Q: The target is small ribosomal subunit protein bS20, from unclassified Candidatus Dependentiae: MANTKSAKKNIRKSEQRRLVNASRRTAVKTSIKKVNVALEAGATKEVAEQLLRTVSAELGRAKSKGTIHRNAAARRMSRLAKKVAGAYATK

The starting binder is a nanobody, numbered sequentially: QVQLVESGGGLVQAGGSLRLSCAASGRTSSLANVGWFRQAPGKEREFVAAIIPLIDSPYYADSVKGRFTISRDNAKNTVYLQMNSLKPEDTAVYYCAAQSKTGRVIEEELYDYWGQGTQVTVSS

Predicted structure:
Amino acid sequence: MANTKSAKKNIRKSEQRRLVNASRRTAVKTSIKKVNVALEAGATKEVAEQLLRTVSAELGRAKSKGTIHRNAAARRMSRLAKKVAGAYATK
Amino acid sequence: QVQLVESGGGLVQAGGSLRLSCAASGRTSSLANVGWFRQAPGKEREFVAAIIPLIDSPYYADSVKGRFTISRDNAKNTVYLQMNSLKPEDTAVYYCAAQSKTGRVIEEELYDYWGQGTQVTVSS
């Protein structure tokens, strides 16, 4: 008879990993939403830049934990950083 | 579908303090932002302060920075404006207002709901 205890342990580890990855993806989405809300509301440049640093940290964690591919993380960060820079560019 | 009611206005001597309250009722979950405006006699209504939801970042007009503090009690659906070091030029009717969609907080045309106003009079 196969080792049922070992199989059940592996299932619980897999489920735990799935939940952590979902939470990490949500944290990334939330941090990006905060930047967009700040821009829409007319927040100061300093507030928007602090929020952008939070996005960078969340994307970095998601990348290092395998939740998002490094190229996808780089694209998201680049697009968002360009958006923030454009919102506060002097004319 | 949303009602805003201001309270806490009154007469105060220069250098004094008042705390205004804005109680929201109805479909308050639909609100993106609540802020304060004021209108002095013979002047256009002007932005005073707002809290940007989600990020909880207060934003103030330059004329009130350092003297006024905006805060929120989500359990009571109430936004407060603590006004310290009051000056005669702060005399105005103070309105709370709410946006149903995120937009620039200083743009009064972007506010969908308005309270009736509360009078603040600062005597010298």

Where do they meet?

A: Along a target helix and the loop after it. In the binder's CDR2, Ile52, Leu54, Ile55 and Tyr59 rest against target residues between Lys33 and Leu51, while CDR3 meets target Glu40 and Ala41. The structures are models, so every effect on binding is a prediction rather than a measurement.

Q: With that design as the reference, what does Ser57→Arg/Gly103→Asn do?

A: Binder Ser57 grazes target Val47, and binder Gly103 grazes target Glu40 and Ala41. Predicted affinity decreases. The variant has no reliable pose; either larger side chain might crowd the interface.

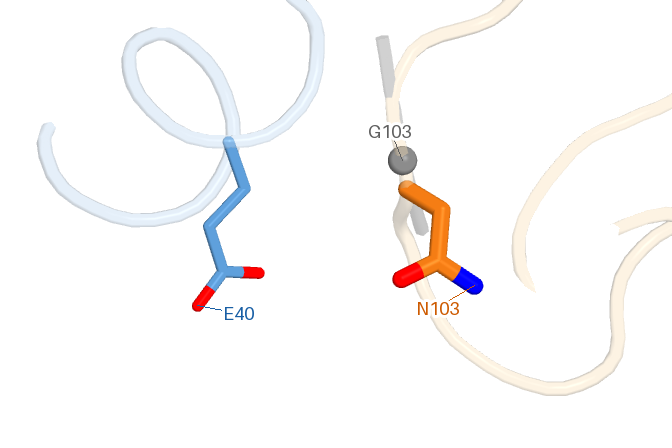
Gly103→Asn beside target Glu40, with the old side chain gray, the new one orange and target residues blue. Here and below, any dashes link polar atoms that lie close in one sampled model; the text follows the consensus of the predictions, so the two can differ.

Q: And Leu54→Trp/Ile55→Tyr?

A: Leu54 lies against target Lys33, Lys34 and Val37, and Ile55 against Lys34, Ala38 and Leu51. The variant is far less likely to bind, by the model. Its placement is uncertain, perhaps because two big rings overfill the space along the helix.

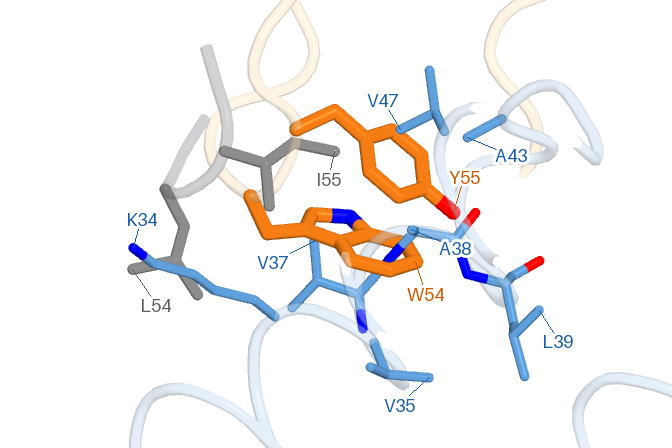
Leu54→Trp/Ile55→Tyr laid onto the reference pose, near target Lys34, Val37, Ala38 and Val47.

Q: What about Thr102→Asn/Arg104→Met?

A: Thr102 contacts target Glu40 and Ala41, and Arg104 forms a backbone-to-backbone hydrogen bond with Glu40. Predicted affinity is much lower, with no dependable pose. Methionine could make the same backbone bond, so the cause may be Thr102's lost packing or Arg104's lost charge near the glutamate.

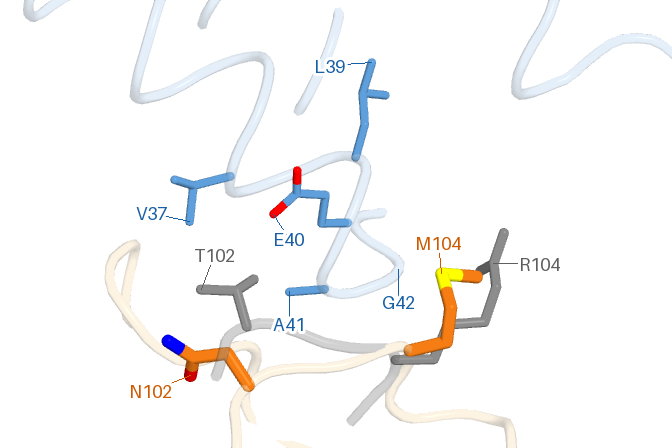
Thr102→Asn/Arg104→Met near target Val37, Glu40 and Ala41.

Q: How does Pro53→Tyr/Val105→Asp fare?

A: Pro53 has no steady target contact, while Val105's backbone hydrogen-bonds to that of target Ala41. Predicted affinity decreases sharply, and the pose becomes unclear. Losing proline may loosen CDR2, or aspartate may sit poorly beside the target's backbone carbonyls.

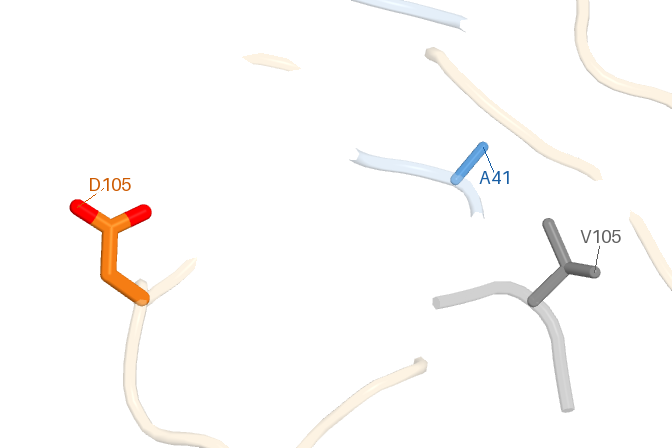
Val105→Asp laid onto the reference pose, beside target Ala41.

Q: What happens with Gly103→Thr alone?

A: The glycine only brushes target Glu40 and Ala41. With threonine, predicted affinity is lower. The same faint contacts remain, so they don't explain it; the loop may need a backbone shape that glycine adopts more easily.

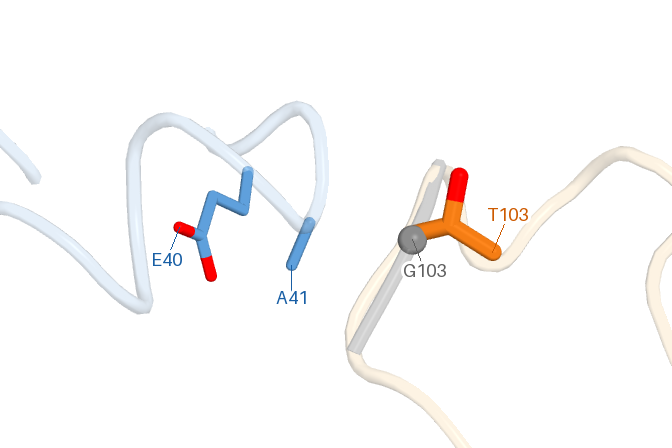
Gly103→Thr beside target Glu40 and Ala41.

Q: And Gly103→Met?

A: This puts a long, flexible side chain at the same glancing contact. The variant is less likely to bind, by the model. No convincing pose emerges, which suggests that extra reach doesn't make up for losing glycine.

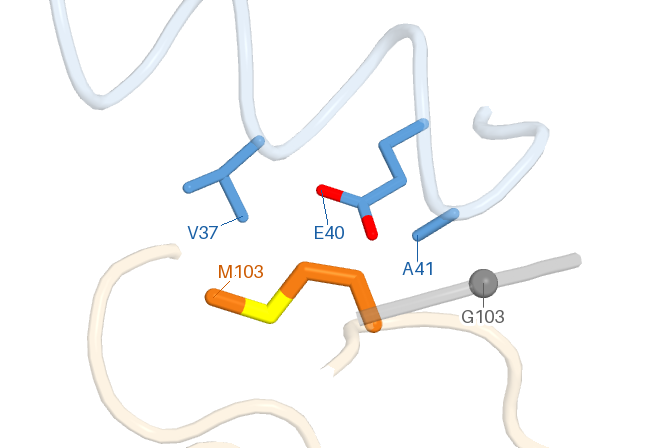
Gly103→Met near target Val37, Glu40 and Ala41.

Q: What does Ile55→Ala do?

A: It trims the side chain touching target Lys34, Ala38 and Leu51. Predicted affinity decreases steeply, and the binder has no settled placement. This single swap suggests that isoleucine is a hydrophobic anchor, filling space that a methyl group cannot.

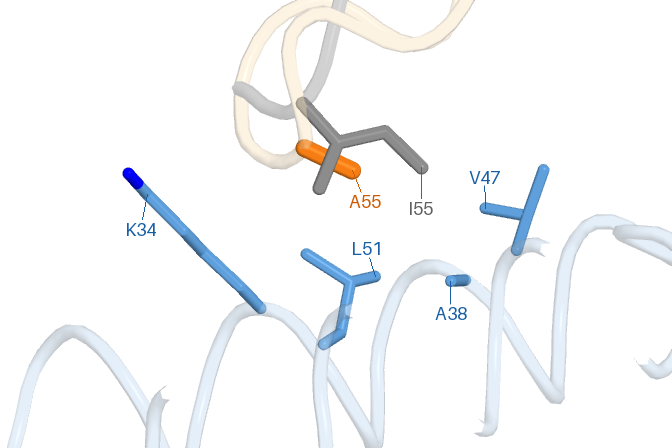
Ile55→Ala among target Lys34, Ala38, Val47 and Leu51.

Q: And Leu54→Ile/Ile55→Asp?

A: Both original residues lie on the target helix, sharing Lys34. Predicted affinity is far lower, without a reliable pose. Burying aspartate near target Ala38 and Leu51 is probably costly despite the nearby lysines, though the altered branching at 54 may contribute.

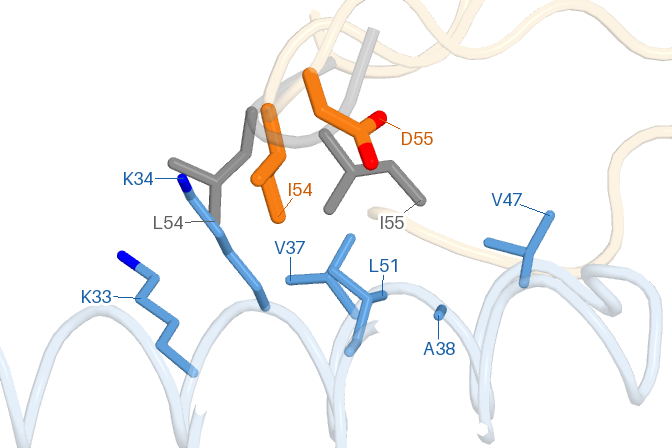
Leu54→Ile/Ile55→Asp laid onto the reference pose, near target Lys34, Val37, Ala38 and Leu51.

Q: How about Ser57→Gly/Arg104→Val?

A: Ser57 skims target Val47, and Arg104 bonds to the backbone of Glu40. By the model, this variant is much less likely to bind. Its pose is unresolved. Glycine may make CDR2 too mobile, or valine may distort the CDR3 backbone.

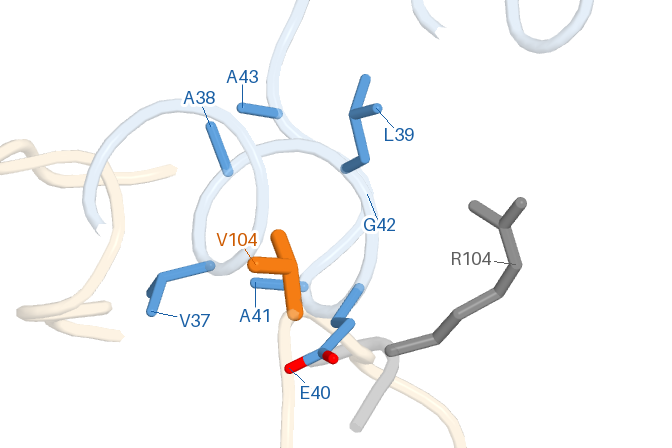
Arg104→Val laid onto the reference pose, near target Glu40, Ala41 and Gly42.

Q: What comes of Thr102→Tyr/Arg104→Tyr?

A: These replace the residue resting on target Glu40 and Ala41 and the one bonded to Glu40. Predicted affinity decreases, again with no trustworthy placement. The rings may be too bulky, or the arginine's charge may be missed.

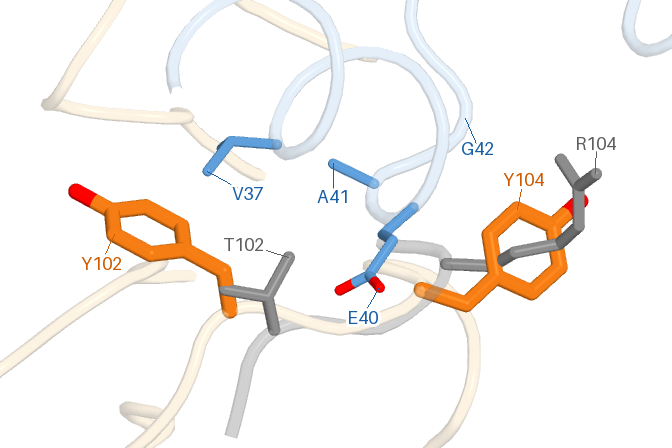
Thr102→Tyr/Arg104→Tyr near target Val37, Glu40, Ala41 and Gly42.

Q: And Gly103→Val?

A: Here a branched nonpolar group replaces the glycine skirting target Glu40 and Ala41. Predicted affinity is lower. Valine touches them just as lightly, and binder Tyr59 loses contact with target Thr44. Polar and nonpolar replacements both fall short, pointing to a need for glycine's small size or flexibility.

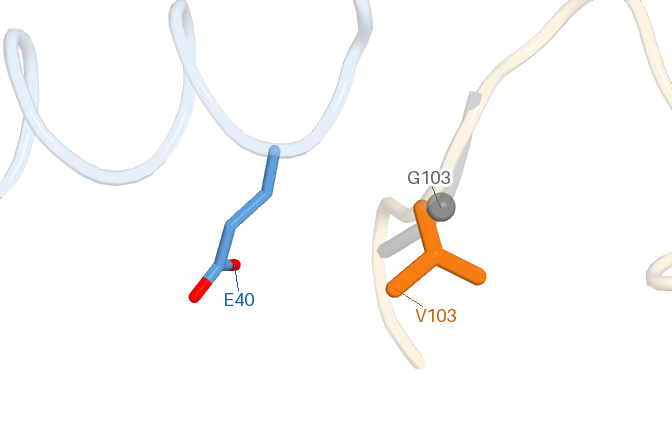
Gly103→Val beside target Glu40.

Q: What does Leu54→Phe do?

A: The leucine rests on target Lys33, Lys34 and Val37. Predicted affinity increases, and this variant becomes the reference. Phenylalanine keeps those partners, and its flat ring probably covers the valine and the lysines' hydrocarbon stems more fully. Elsewhere, binder Tyr59 gains target Ala43, while Thr102 loses Ala41.

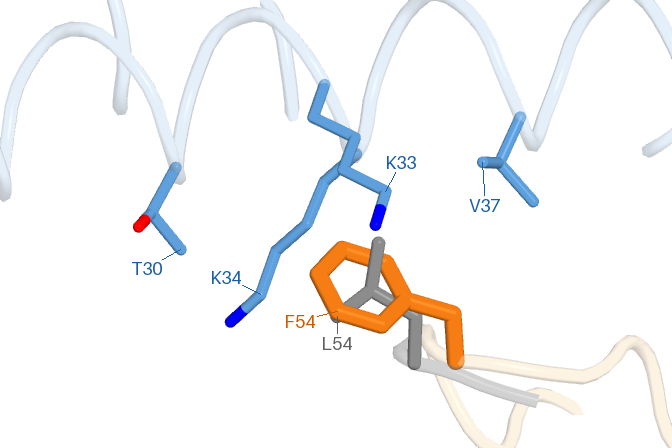
Leu54→Phe against target Thr30, Lys33, Lys34 and Val37.

Q: And Thr102→Val/Glu107→Arg?

A: Thr102 now rests on target Glu40, and Glu107 has no steady target contact. The variant is more likely to bind, by the model, so both swaps carry forward. Valine still meets Glu40 and arginine finds no lasting partner, so the contacts don't explain the gain. A methyl in place of a hydroxyl may pack better, or the charge reversal may help from a distance.

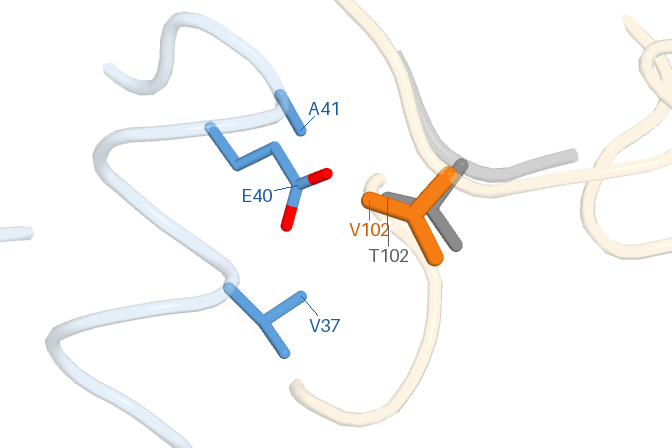
Thr102→Val near target Val37, Glu40 and Ala41.

Q: What about Pro53→Asp/Phe54→Trp?

A: In this reference, Pro53 grazes target Val37 and Ala41, and Phe54 covers Thr30, Lys33, Lys34 and Val37. Predicted affinity is much lower, and no clear pose results. Tryptophan may be too large, or aspartate may unsettle the loop and put a charge by nonpolar surface. Neither position's swap is seen alone, so the blame stays open.

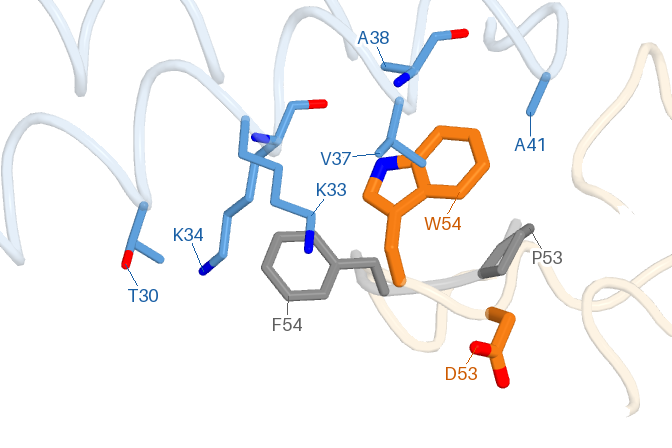
Pro53→Asp/Phe54→Trp laid onto the reference pose, near target Lys33, Lys34, Val37 and Ala41.

Q: How does Ser57→Met fare?

A: Ser57 now sits against target Val47. With methionine, predicted affinity decreases. That contact persists, and binder Ile55 and Val102 gain target Val37, with Val102 also reaching Ala41. However, Ile55 loses target Leu51, Ile52 loses Ala43, and Tyr59 loses Thr44. The longer side chain seems to shift CDR2 off part of its seat.

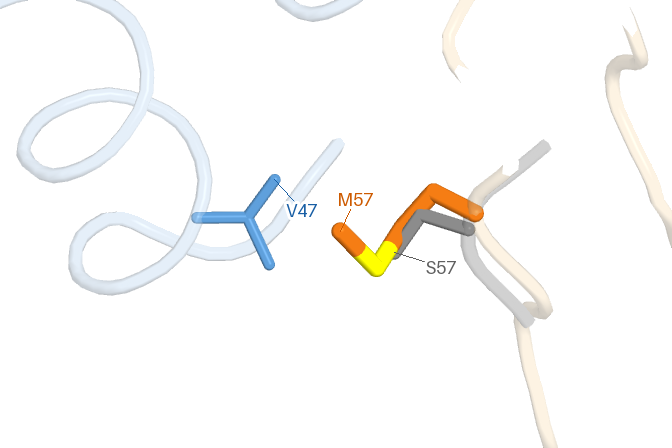
Ser57→Met beside target Val47.

Q: And Pro58→Thr/Tyr59→Val?

A: Pro58 has no steady target contact, while Tyr59 leans on target Ala43 and Thr44. Predicted affinity increases greatly, making this the reference. Thr58 also stays clear of the target, and Val59 only brushes Gly42 and Ala43. Meanwhile binder Ile55 gains target Val37, and Val102 gains Val37 and Ala41. Removing the ring or the proline may let the binder settle onto the helix, this time keeping Ile55 on Leu51, but neither swap can take sole credit.

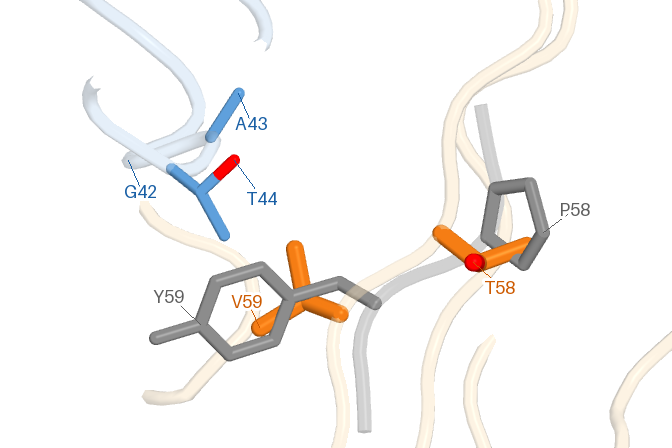
Pro58→Thr/Tyr59→Val near target Gly42, Ala43 and Thr44.

Q: Which design is best overall?

A: The one with Leu54→Phe/Pro58→Thr/Tyr59→Val/Thr102→Val/Glu107→Arg. Its predicted affinity is far higher than the starting design's, and its interface is modeled with confidence.

Its sequence is: QVQLVESGGGLVQAGGSLRLSCAASGRTSSLANVGWFRQAPGKEREFVAAIIPFIDSTVYADSVKGRFTISRDNAKNTVYLQMNSLKPEDTAVYYCAAQSKVGRVIREELYDYWGQGTQVTVSS

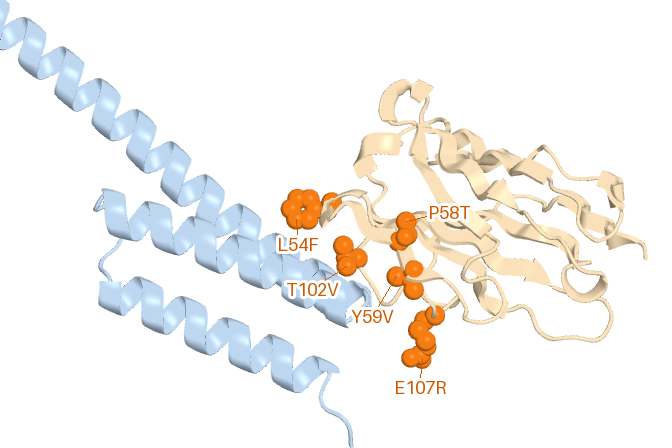
The final complex, with the target pale blue, the binder pale orange and side chains that differ from the start as orange spheres.

Q: So what does this target want from a binder?

A: The predictions favor well-fitted hydrophobic side chains along its helix: Phe54 over target Lys33, Lys34 and Val37, Ile55 against Lys34, Val37, Ala38 and Leu51, and Ile52 on Ala41. In CDR3, Val102 covers target Val37, Glu40 and Ala41, while Arg104 and Val105 make backbone hydrogen bonds to Glu40 and Ala41. The models also prefer glycine at binder position 103, a small serine at 57, and Thr58 with Val59 as a pair.

They argue against shrinking Ile55, lengthening Ser57 or giving position 103 a side chain. Tryptophan at 54, tyrosine or aspartate at 55, and replacing Pro53, Arg104 or Val105 also look unfavorable, though that evidence comes only from paired swaps.